Student: The target is a site-specific integrase from unclassified Euryarchaeota, possibly just one domain: MMIGCGYCVKTIRRGRYLYFWHYEDRGGRREQVEEYIGPSADPQARETVARRVSAYADRARLEMGRLVQITRAKMAEAA

The starting antibody Fv, numbered sequentially along each chain, is: VH: DVQLVESGGGLVQPGGSRKLSCAASGFTFSKYGMHWVRQAPEMGLEWVAYIIPKGDVKYYGDTVKGRFTISRDNPKNTLFLQMTSLRSEDTAMYYCARENPGKRGQGTYIDYWGQGTSVTVSS VL: NIMLTQSPSSLAVSAGERVTMSCKSTQSLFESDNNKNMLAWYQQKPGQSPKLLIYWASTRASGVPDRFTGSGSGTDFTLTINSVQPEDLAVYYCHQDYDLDTFGGGTKLEIK

Folding the sequences together gives this model.
Amino acid sequence: MMIGCGYCVKTIRRGRYLYFWHYEDRGGRREQVEEYIGPSADPQARETVARRVSAYADRARLEMGRLVQITRAKMAEAA
Amino acid sequence: DVQLVESGGGLVQPGGSRKLSCAASGFTFSKYGMHWVRQAPEMGLEWVAYIIPKGDVKYYGDTVKGRFTISRDNPKNTLFLQMTSLRSEDTAMYYCARENPGKRGQGTYIDYWGQGTSVTVSS
Amino acid sequence: NIMLTQSPSSLAVSAGERVTMSCKSTQSLFESDNNKNMLAWYQQKPGQSPKLLIYWASTRASGVPDRFTGSGSGTDFTLTINSVQPEDLAVYYCHQDYDLDTFGGGTKLEIK
């Protein structure tokens, strides 16, 4: 399981733009994807990235919790 | 499969107006920057316009600036080119094209093109 | 504005021969944030729309035969076809998106 997210800044034409990157499961593969957020100098764009990171972290924590529960259940069946 | 289908071309008189459309499918349209590129008969490719994924930032080639407007309707997966004050030198095949944003620490590139729609400006 | 000059404007070769064509930029296309040269090559066969061959100067797009090779950096770039096939009849364009967008004038490849 590949977990991770963050931001990057890209120069596109004559502007600099903020992107949110994260891993997603696509067709049975874990892939890095990017989401355009906005101009890098925009405080609202920076706040949006912060919210995206927090949301990703919450989903990842819940996913890990489910994997622990599945593993415990399988161990109980083998016993 | 990624598909880009242009429409709205045809014959128009000099000084007239025309709005082109590009219907996108097979990908999340709102995550990609988009281009219009044109090709006059038996000539090379000329970049016309670019629009960022949200639609809030636009860039134009010098030959069309002030006359053409690129726009997008992300809920409807459609790219537009509004052309006004058309001239005979605007006669061309007009392609829409998708910009791949790349991955973290990598650059951009155009990865898919439509089949084009023909615009002829003639009196 | 960045200008791209392609040479030769046209050439004709026999199938199986090696072809080299040039694209030269008036400015460096190297983007330090990306550590990439912002140059791509497109193939346009007669009656068709352009198709991506090479991006970032040397990365081959998916499904493109390995006989197509991109090389160069900064201001000087080369597209090489190691063993030309009849289906490679096309005009080849270079493109930069380092500062706005520019296409080269094209190199027309004919097969004798």
């Amino acid at each position: 399981m590949m977990i991770g997210c963050g931001y990057c800044v890209k120069t596109i034409r004559r502007g600099r733009y903020l992107y949110f990157w994260h891993y997603e499961d696509r067709g049975g593969r874990r892939e890095q994807v990017e989401e355009y957020i906005g101009p890098s100098a925009d405080p609202q764009a920076r706040e949006t990235v912060a919210r995206r990171v927090s949301a990703y972290a919450d989903r990842a924590r819940l996913e890990m919790g489910r994997l622990v529960q599945i593993t415990r259940a399988k161990m109980a069946e083998a016993a | 499969d990624v598909q880009l289908v242009e429409s709205g071309g045809g014959l128009v008189q000099p000084g007239g107006s025309r709005k082109l459309s590009c219907a996108a499918s097979g990908f999340t349209f709102s995550k990609y920057g988009m281009h219009w590129v044109r090709q006059a008969p038996e000539m090379g490719l000329e970049w016309v316009a670019y629009i960022i994924p949200k639609g809030d930032v636009k860039y134009y080639g010098d030959t069309v600036k002030g006359r053409f407007t690129i726009s997008r309707d992300n809920p409807k997966n459609t790219l537009f080119l509004q052309m006004t004050s058309l001239r005979s030198e605007d006669t061309a095949m007009y392609y829409c094209a998708r910009e791949n944003p790349g991955k973290r620490g990598q650059g951009t590139y155009i990865d898919y093109w439509g089949q084009g729609t023909s615009v002829t400006v003639s009196s | 504005n960045i200008m791209l000059t392609q040479s030769p404007s046209s050439l004709a070769v026999s199938a199986g021969e090696r072809v080299t064509m040039s694209c030269k930029s008036t400015q460096s296309l190297f983007e330090s944030d990306n550590n990439k040269n912002m140059l791509a090559w497109y193939q346009q066969k007669p009656g068709q729309s352009p198709k991506l061959l090479i991006y970032w100067a040397s990365t081959r797009a998916s499904g493109v035969p390995d006989r197509f090779t991109g090389s160069g950096s900064g201001t000087d770039f080369t597209l090489t076809i190691n063993s030309v096939q009849p289906e490679d009849l096309a005009v080849y364009y270079c493109h930069q998106d380092y500062d706005l967008d520019t296409f080269g004038g094209g190199t027309k490849l004919e097969i004798k």

Tutor: Every structure and effect described here comes from a computed prediction, not a measurement.

Student: Does predicted binding rise after heavy-chain G to D at position 102 and light-chain D to R at position 33?

Tutor: No, it falls. These changes add charge to CDR-H3 and reverse one in CDR-L1, but neither design has a reliable placement on the target, so contacts cannot explain why.

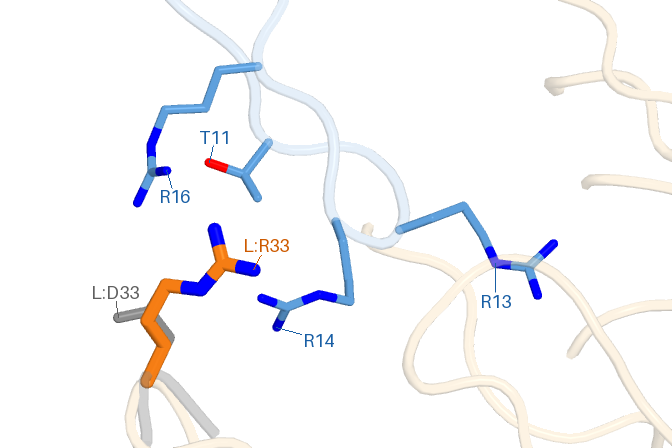
Light-chain D to R at position 33 near target T11, R13, R14 and R16, with old side chains gray, new ones orange and target residues blue. Only one of the repeated predictions is pictured each time, with dashes for its possible hydrogen bonds; some don't hold up in repeat predictions, and the text doesn't count them.

Student: Do light-chain D to P at position 99 and D to S at position 101 weaken the modelled interaction?

Tutor: Yes, they weaken it. CDR-L3 loses two acids, with no trustworthy pose before or after.

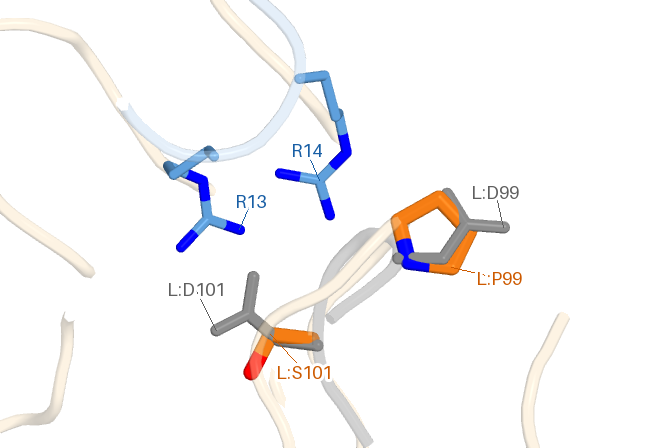
Light-chain D to P at position 99 and D to S at position 101, with target R13 and R14.

Student: How would the binder fare with heavy-chain Y to D at position 59, E to R at position 99 and R to H at position 104, plus light-chain D to N at position 101?

Tutor: Likely worse than the start. Charges shift in three loops, and the placement remains uncertain.

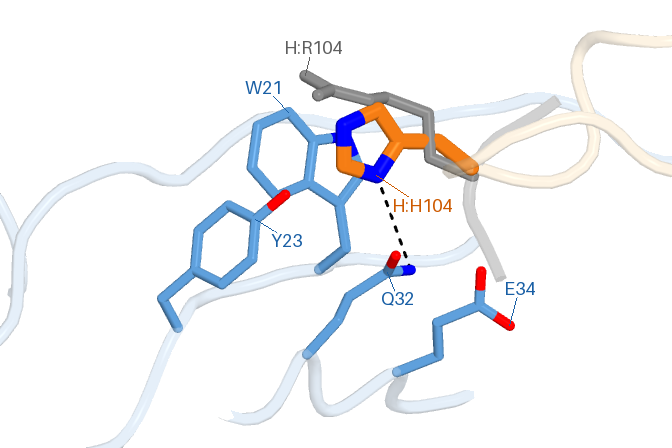
Heavy-chain R to H at position 104, with target W21, Y23, Q32 and E34.

Student: Are heavy-chain Y to S at position 50, P to A at position 53, K to L at position 54 and R to N at position 104 favourable or unfavourable?

Tutor: Unfavourable, as predicted together. Three fall in CDR-H2, but no dependable contacts single out a cause.

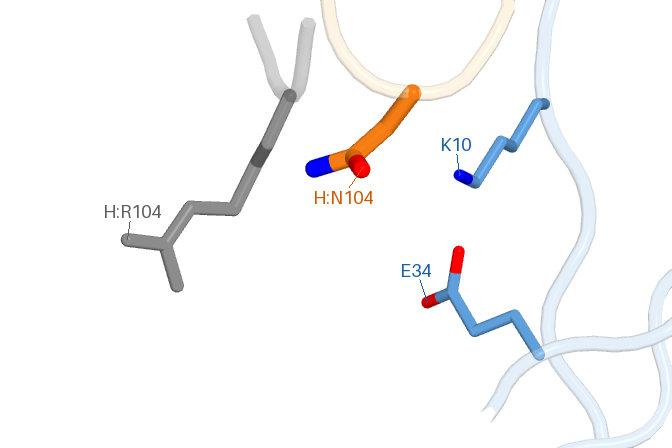
Heavy-chain R to N at position 104, with target K10 and E34.

Student: Are heavy-chain V to W at position 57 and T to E at position 108, with light-chain E to Y at position 31 and D to V at position 101, harmful or helpful?

Tutor: Harmful in the prediction. Even with two added aromatic side chains, the binder finds no settled position.

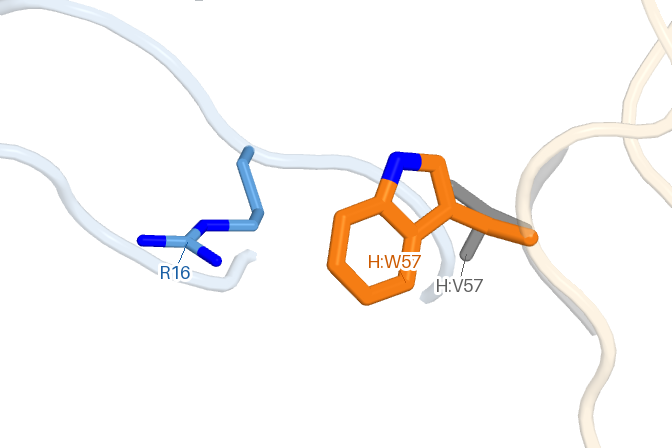
Heavy-chain V to W at position 57, with target R16.

Student: Does computed binding rise after heavy-chain D to N at position 56 and E to P at position 99?

Tutor: No, it falls. CDR-H2 and CDR-H3 each lose an acid, and the pose stays unresolved.

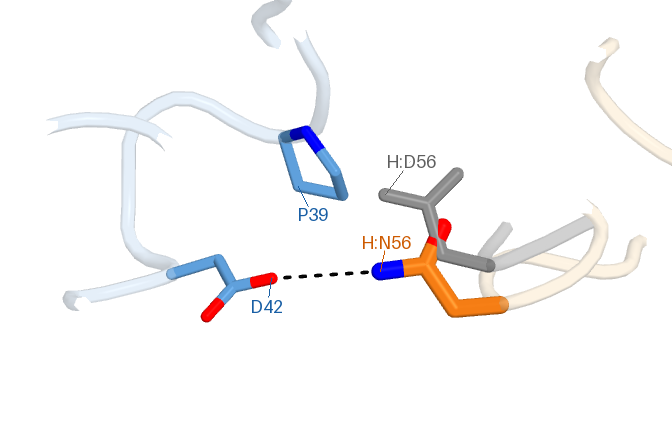
Heavy-chain D to N at position 56, with target P39 and D42.

Student: Do heavy-chain V to L at position 57 and P to L at position 101 weaken the predicted interaction?

Tutor: Yes. Leucine adds hydrophobic bulk to CDR-H2 and CDR-H3 without yielding a credible interface.

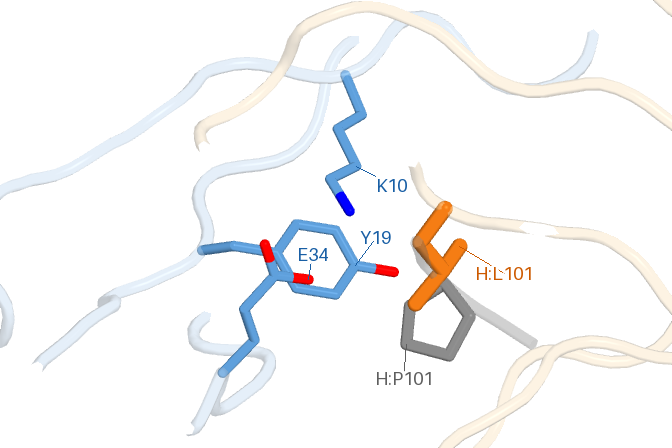
Heavy-chain P to L at position 101, with target K10, Y19 and E34.

Student: Were the binder to carry heavy-chain E to F at position 99 and R to G at position 104, how would it fare?

Tutor: Likely worse. CDR-H3 loses two charges, again without a pose to interpret. The start remains the best design so far.

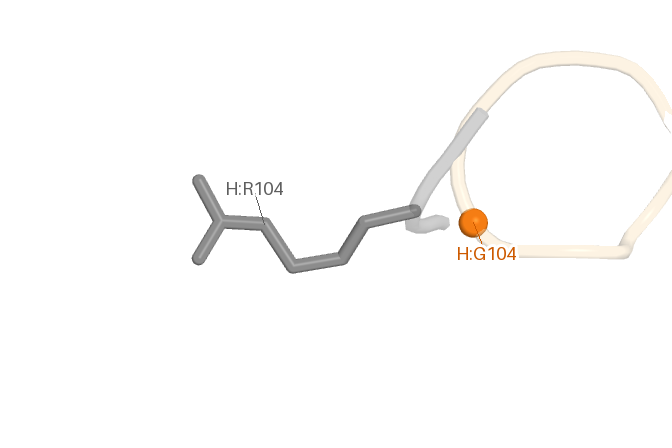
Heavy-chain R to G at position 104, with no target residue close enough to draw.

Student: Are heavy-chain I to F at position 52 and P to W at position 53 favourable or unfavourable?

Tutor: Favourable in the prediction, and both carry forward. A defined pose appears: in CDR-H2, F52 rests against target I12, Y17 and Y36, and W53 against Y36. Aromatic rings plausibly suit this hydrophobic strand surface, though this round cannot separate their contributions.

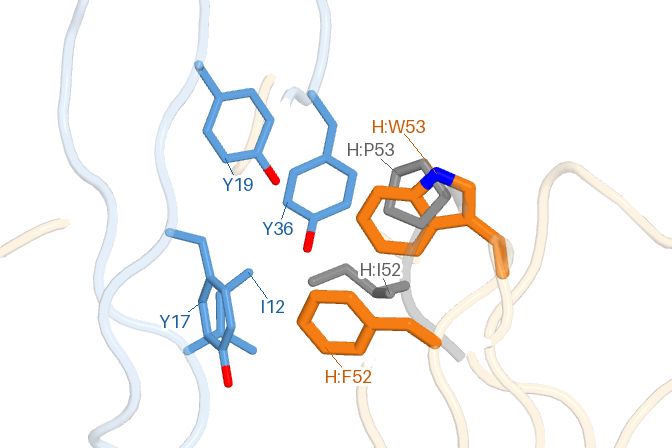
Heavy-chain I to F at position 52 and P to W at position 53, with target I12, Y17, Y19 and Y36.

Student: Are heavy-chain E to L at position 99 and T to S at position 108 harmful or helpful to that complex?

Tutor: Very harmful, by prediction. In CDR-H3, E99 forms a salt bridge with target R13, which T108 grazes. After the changes, no reliable pose remains. Leucine cannot pair with arginine's charge, a likely cause, and every earlier round replacing E99 also fares worse.

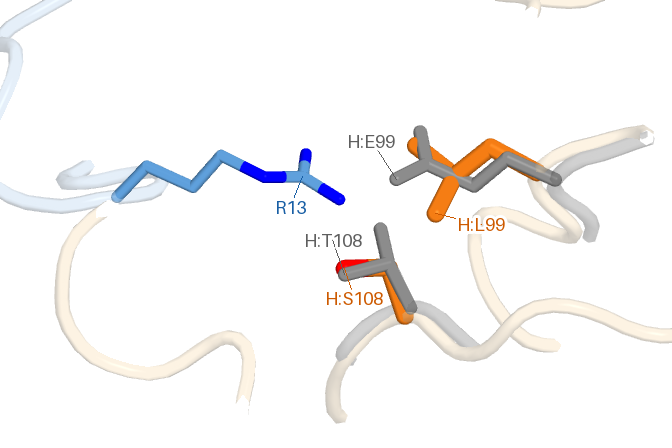
Heavy-chain E to L at position 99 and T to S at position 108, overlaid on the earlier pose with target R13.

Student: Does predicted binding rise after heavy-chain K to N at position 31 and W to P at position 53, with light-chain D to N at position 33 and L to S at position 100?

Tutor: Yes, it rises, and all four are kept. Light-chain D33 hydrogen-bonds to target T11; N33 bonds to both T11 and R16 and lies against T11. Light-chain S100, like the leucine, only brushes target R13. Heavy-chain N31 makes a faint new contact with target E34 and E35, and the restored P53 still meets Y36, so tryptophan seems dispensable.

Elsewhere in the heavy chain, the P101 and G102 backbones gain hydrogen bonds to target K10 and R104 reaches target W21, while V57 leaves target Y17. No single change can take the credit.

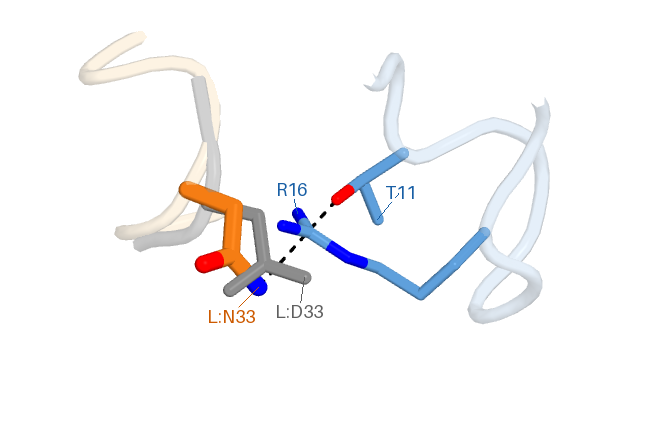
Light-chain D to N at position 33, with target T11 and R16.

Student: Do heavy-chain K to W at position 54 and light-chain N to T at position 33 weaken the modelled interaction?

Tutor: Yes, greatly, and the pose becomes uncertain. Heavy-chain K54 lies along target Y36 and I37, hydrogen-bonding to the I37 backbone. Bulky tryptophan may not fit there, and threonine may not reproduce light-chain N33's bonds to target T11 and R16.

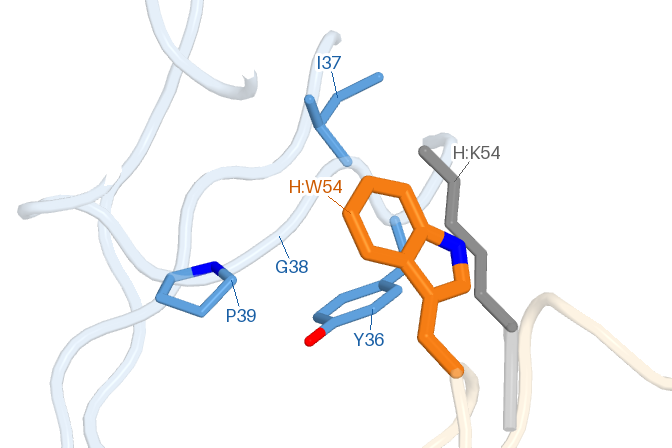
Heavy-chain K to W at position 54, with target Y36, I37, G38 and P39.

Student: How would the binder fare with heavy-chain D to F at position 56 and light-chain D to W at position 101?

Tutor: Likely far worse than the best design so far, with no dependable placement. Heavy-chain D56 touches and hydrogen-bonds to target Y36, and light-chain D101 forms a salt bridge with target R13. Large uncharged rings probably cannot replace these polar links.

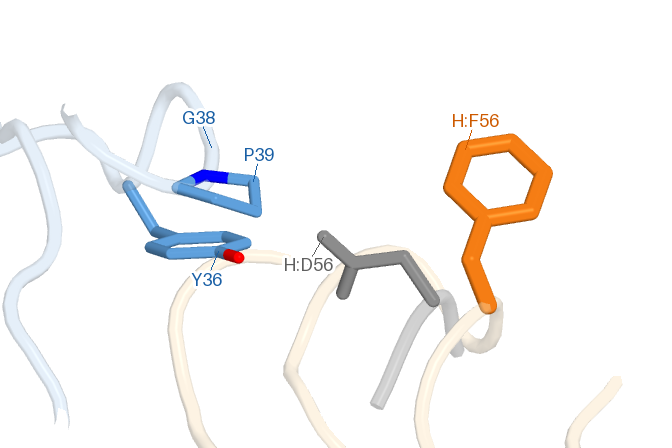
Heavy-chain D to F at position 56, overlaid on the earlier pose with target Y36, G38 and P39.

Student: Are heavy-chain R to H at position 104 and light-chain S to V at position 100 favourable or unfavourable?

Tutor: Neither; the prediction looks neutral, so they are not kept. Heavy-chain R104 lies against target W21 and Q32 and hydrogen-bonds to Y23 and, through its backbone, E34. Histidine makes just a hydrogen bond to Q32, suggesting that arginine's reach adds little. Light-chain V100 still only skims target R13.

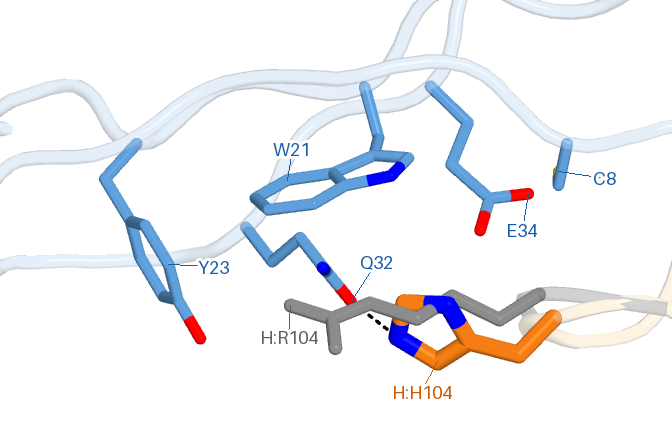
Heavy-chain R to H at position 104, with target C8, W21, Y23, Q32 and E34.

Student: Are heavy-chain F to H at position 52 and K to E at position 54 harmful or helpful?

Tutor: Predicted to be very harmful, leaving no clear pose. Histidine is more polar than the F52 ring lying on target I12, Y17 and Y36, and glutamate cannot donate lysine's hydrogen bond to the target I37 backbone. Either could be responsible.

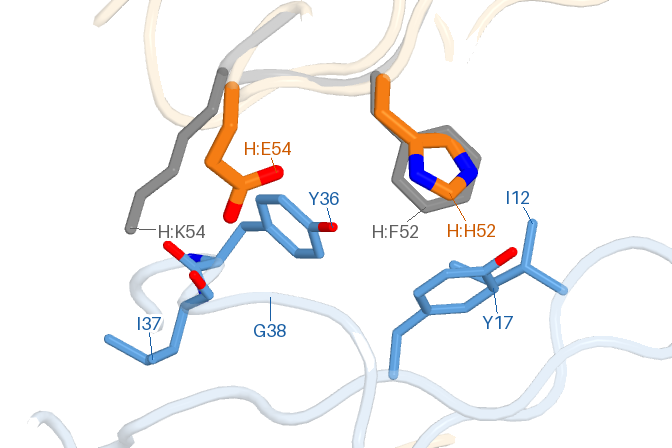
Heavy-chain F to H at position 52 and K to E at position 54, overlaid on the earlier pose with target I12, Y17, Y36, I37 and G38.

Student: Does computed binding rise after heavy-chain K to P at position 103 and light-chain D to S at position 99?

Tutor: No, it stays about flat, and neither is kept. Heavy-chain K103 grazes target K10, Q32 and E34; proline grazes only K10. Light-chain position 99 loosens its contact with target R14. Backbone bonds from heavy-chain P101 to target K10 and heavy-chain R104 to target E34 also vanish, at little apparent cost.

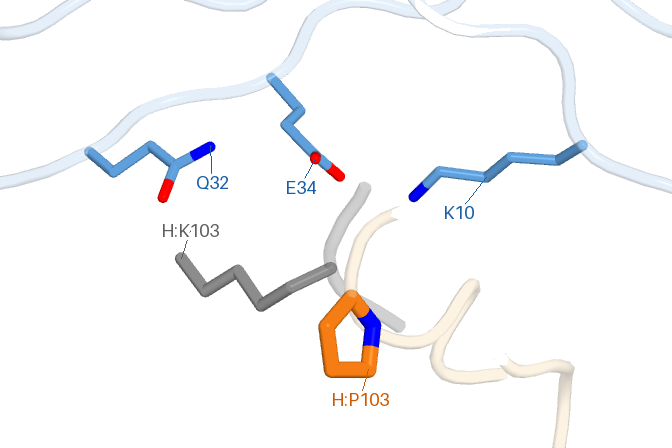
Heavy-chain K to P at position 103, with target K10, Q32 and E34.

Student: Do heavy-chain Y to I at position 50 and R to G at position 104 weaken the predicted interaction?

Tutor: No, it tightens, and both carry forward. Heavy-chain Y50 presses on target R13, whereas isoleucine hardly reaches it, and light-chain D97 now packs against that arginine. Heavy-chain G104 gives up the side-chain contacts but hydrogen-bonds through its backbone to target K10 as well as E34, while heavy-chain P101 loses its K10 bond.

Smaller residues may let the loops settle better. Yet the same glycine appears in a worse design in round eight, where heavy-chain E99 is also replaced, so context probably matters.

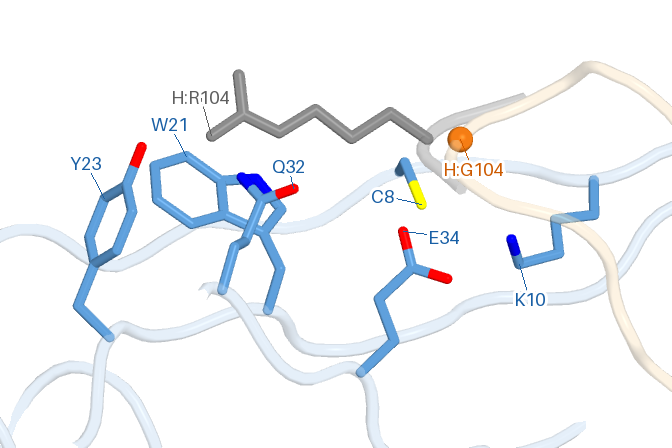
Heavy-chain R to G at position 104, with target C8, K10, W21, Y23, Q32 and E34.

Student: Were the binder to carry heavy-chain F to L at position 52 and light-chain Y to F at position 98, how would it fare?

Tutor: Likely worse than the best design so far. Heavy-chain L52 keeps target Y17 and Y36 but loses I12. Light-chain Y98 rests on and hydrogen-bonds to target R14; phenylalanine, lacking the hydroxyl, merely brushes R13 and R14. Light-chain N33 also loses its packing against target T11. Both the ring at 52 and the hydroxyl at 98 may matter.

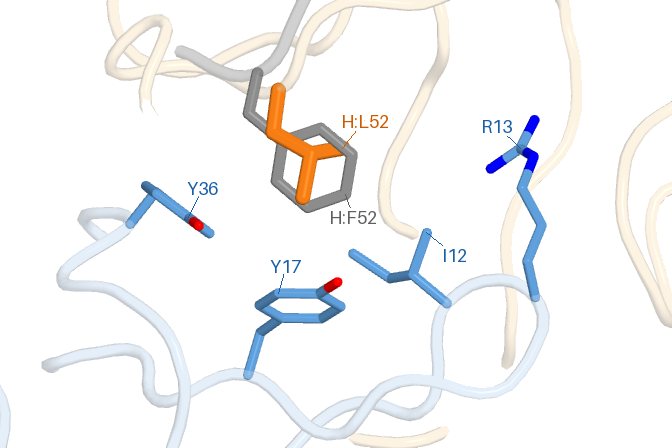
Heavy-chain F to L at position 52, with target I12, R13, Y17 and Y36.

Student: Which design is best overall?

Tutor: The one from round seventeen, predicted to be far better than the start, with a moderately confident interface. It carries heavy-chain N31, I50, F52 and G104, and light-chain N33 and S100: VH: DVQLVESGGGLVQPGGSRKLSCAASGFTFSNYGMHWVRQAPEMGLEWVAIIFPKGDVKYYGDTVKGRFTISRDNPKNTLFLQMTSLRSEDTAMYYCARENPGKGGQGTYIDYWGQGTSVTVSS VL: NIMLTQSPSSLAVSAGERVTMSCKSTQSLFESNNNKNMLAWYQQKPGQSPKLLIYWASTRASGVPDRFTGSGSGTDFTLTINSVQPEDLAVYYCHQDYDSDTFGGGTKLEIK

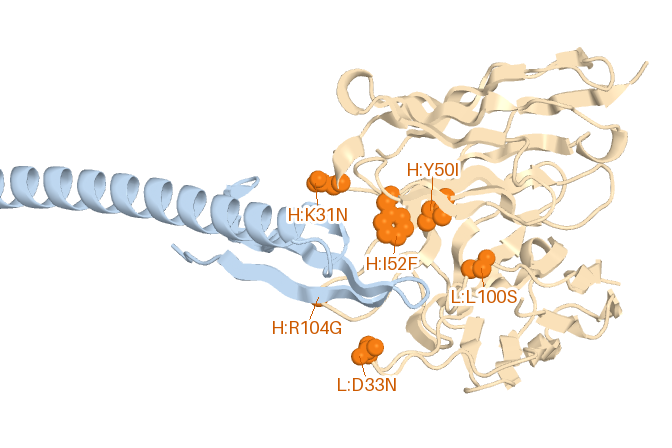
The final complex, with the target pale blue, the binder pale orange and side chains differing from the start as orange spheres.

Student: What does this target want from a binder?

Tutor: The predictions favor acids around its loop arginines: heavy-chain E99 and light-chain D97 and D101 for R13, and light-chain E31 for R14, alongside the hydrogen-bonding light-chain Y98. On the strands, they favor a hydrophobic aromatic at heavy-chain 52 spanning target I12, Y17 and Y36, with heavy-chain K54, D56 and Y59 hydrogen-bonding to the target's I37 backbone, Y36 and Y17, respectively. Light-chain asparagines 33 and 34 meet target T11, and heavy-chain glycines 102 and 104 offer their backbones to target K10.

Heavy-chain 103 and light-chain 99 and 100 look tolerant. Although the changes always come in groups, the predictions argue against removing the acids facing target R13, swapping heavy-chain F52 for a smaller or more polar residue, or putting bulky rings at heavy-chain 54 and 56.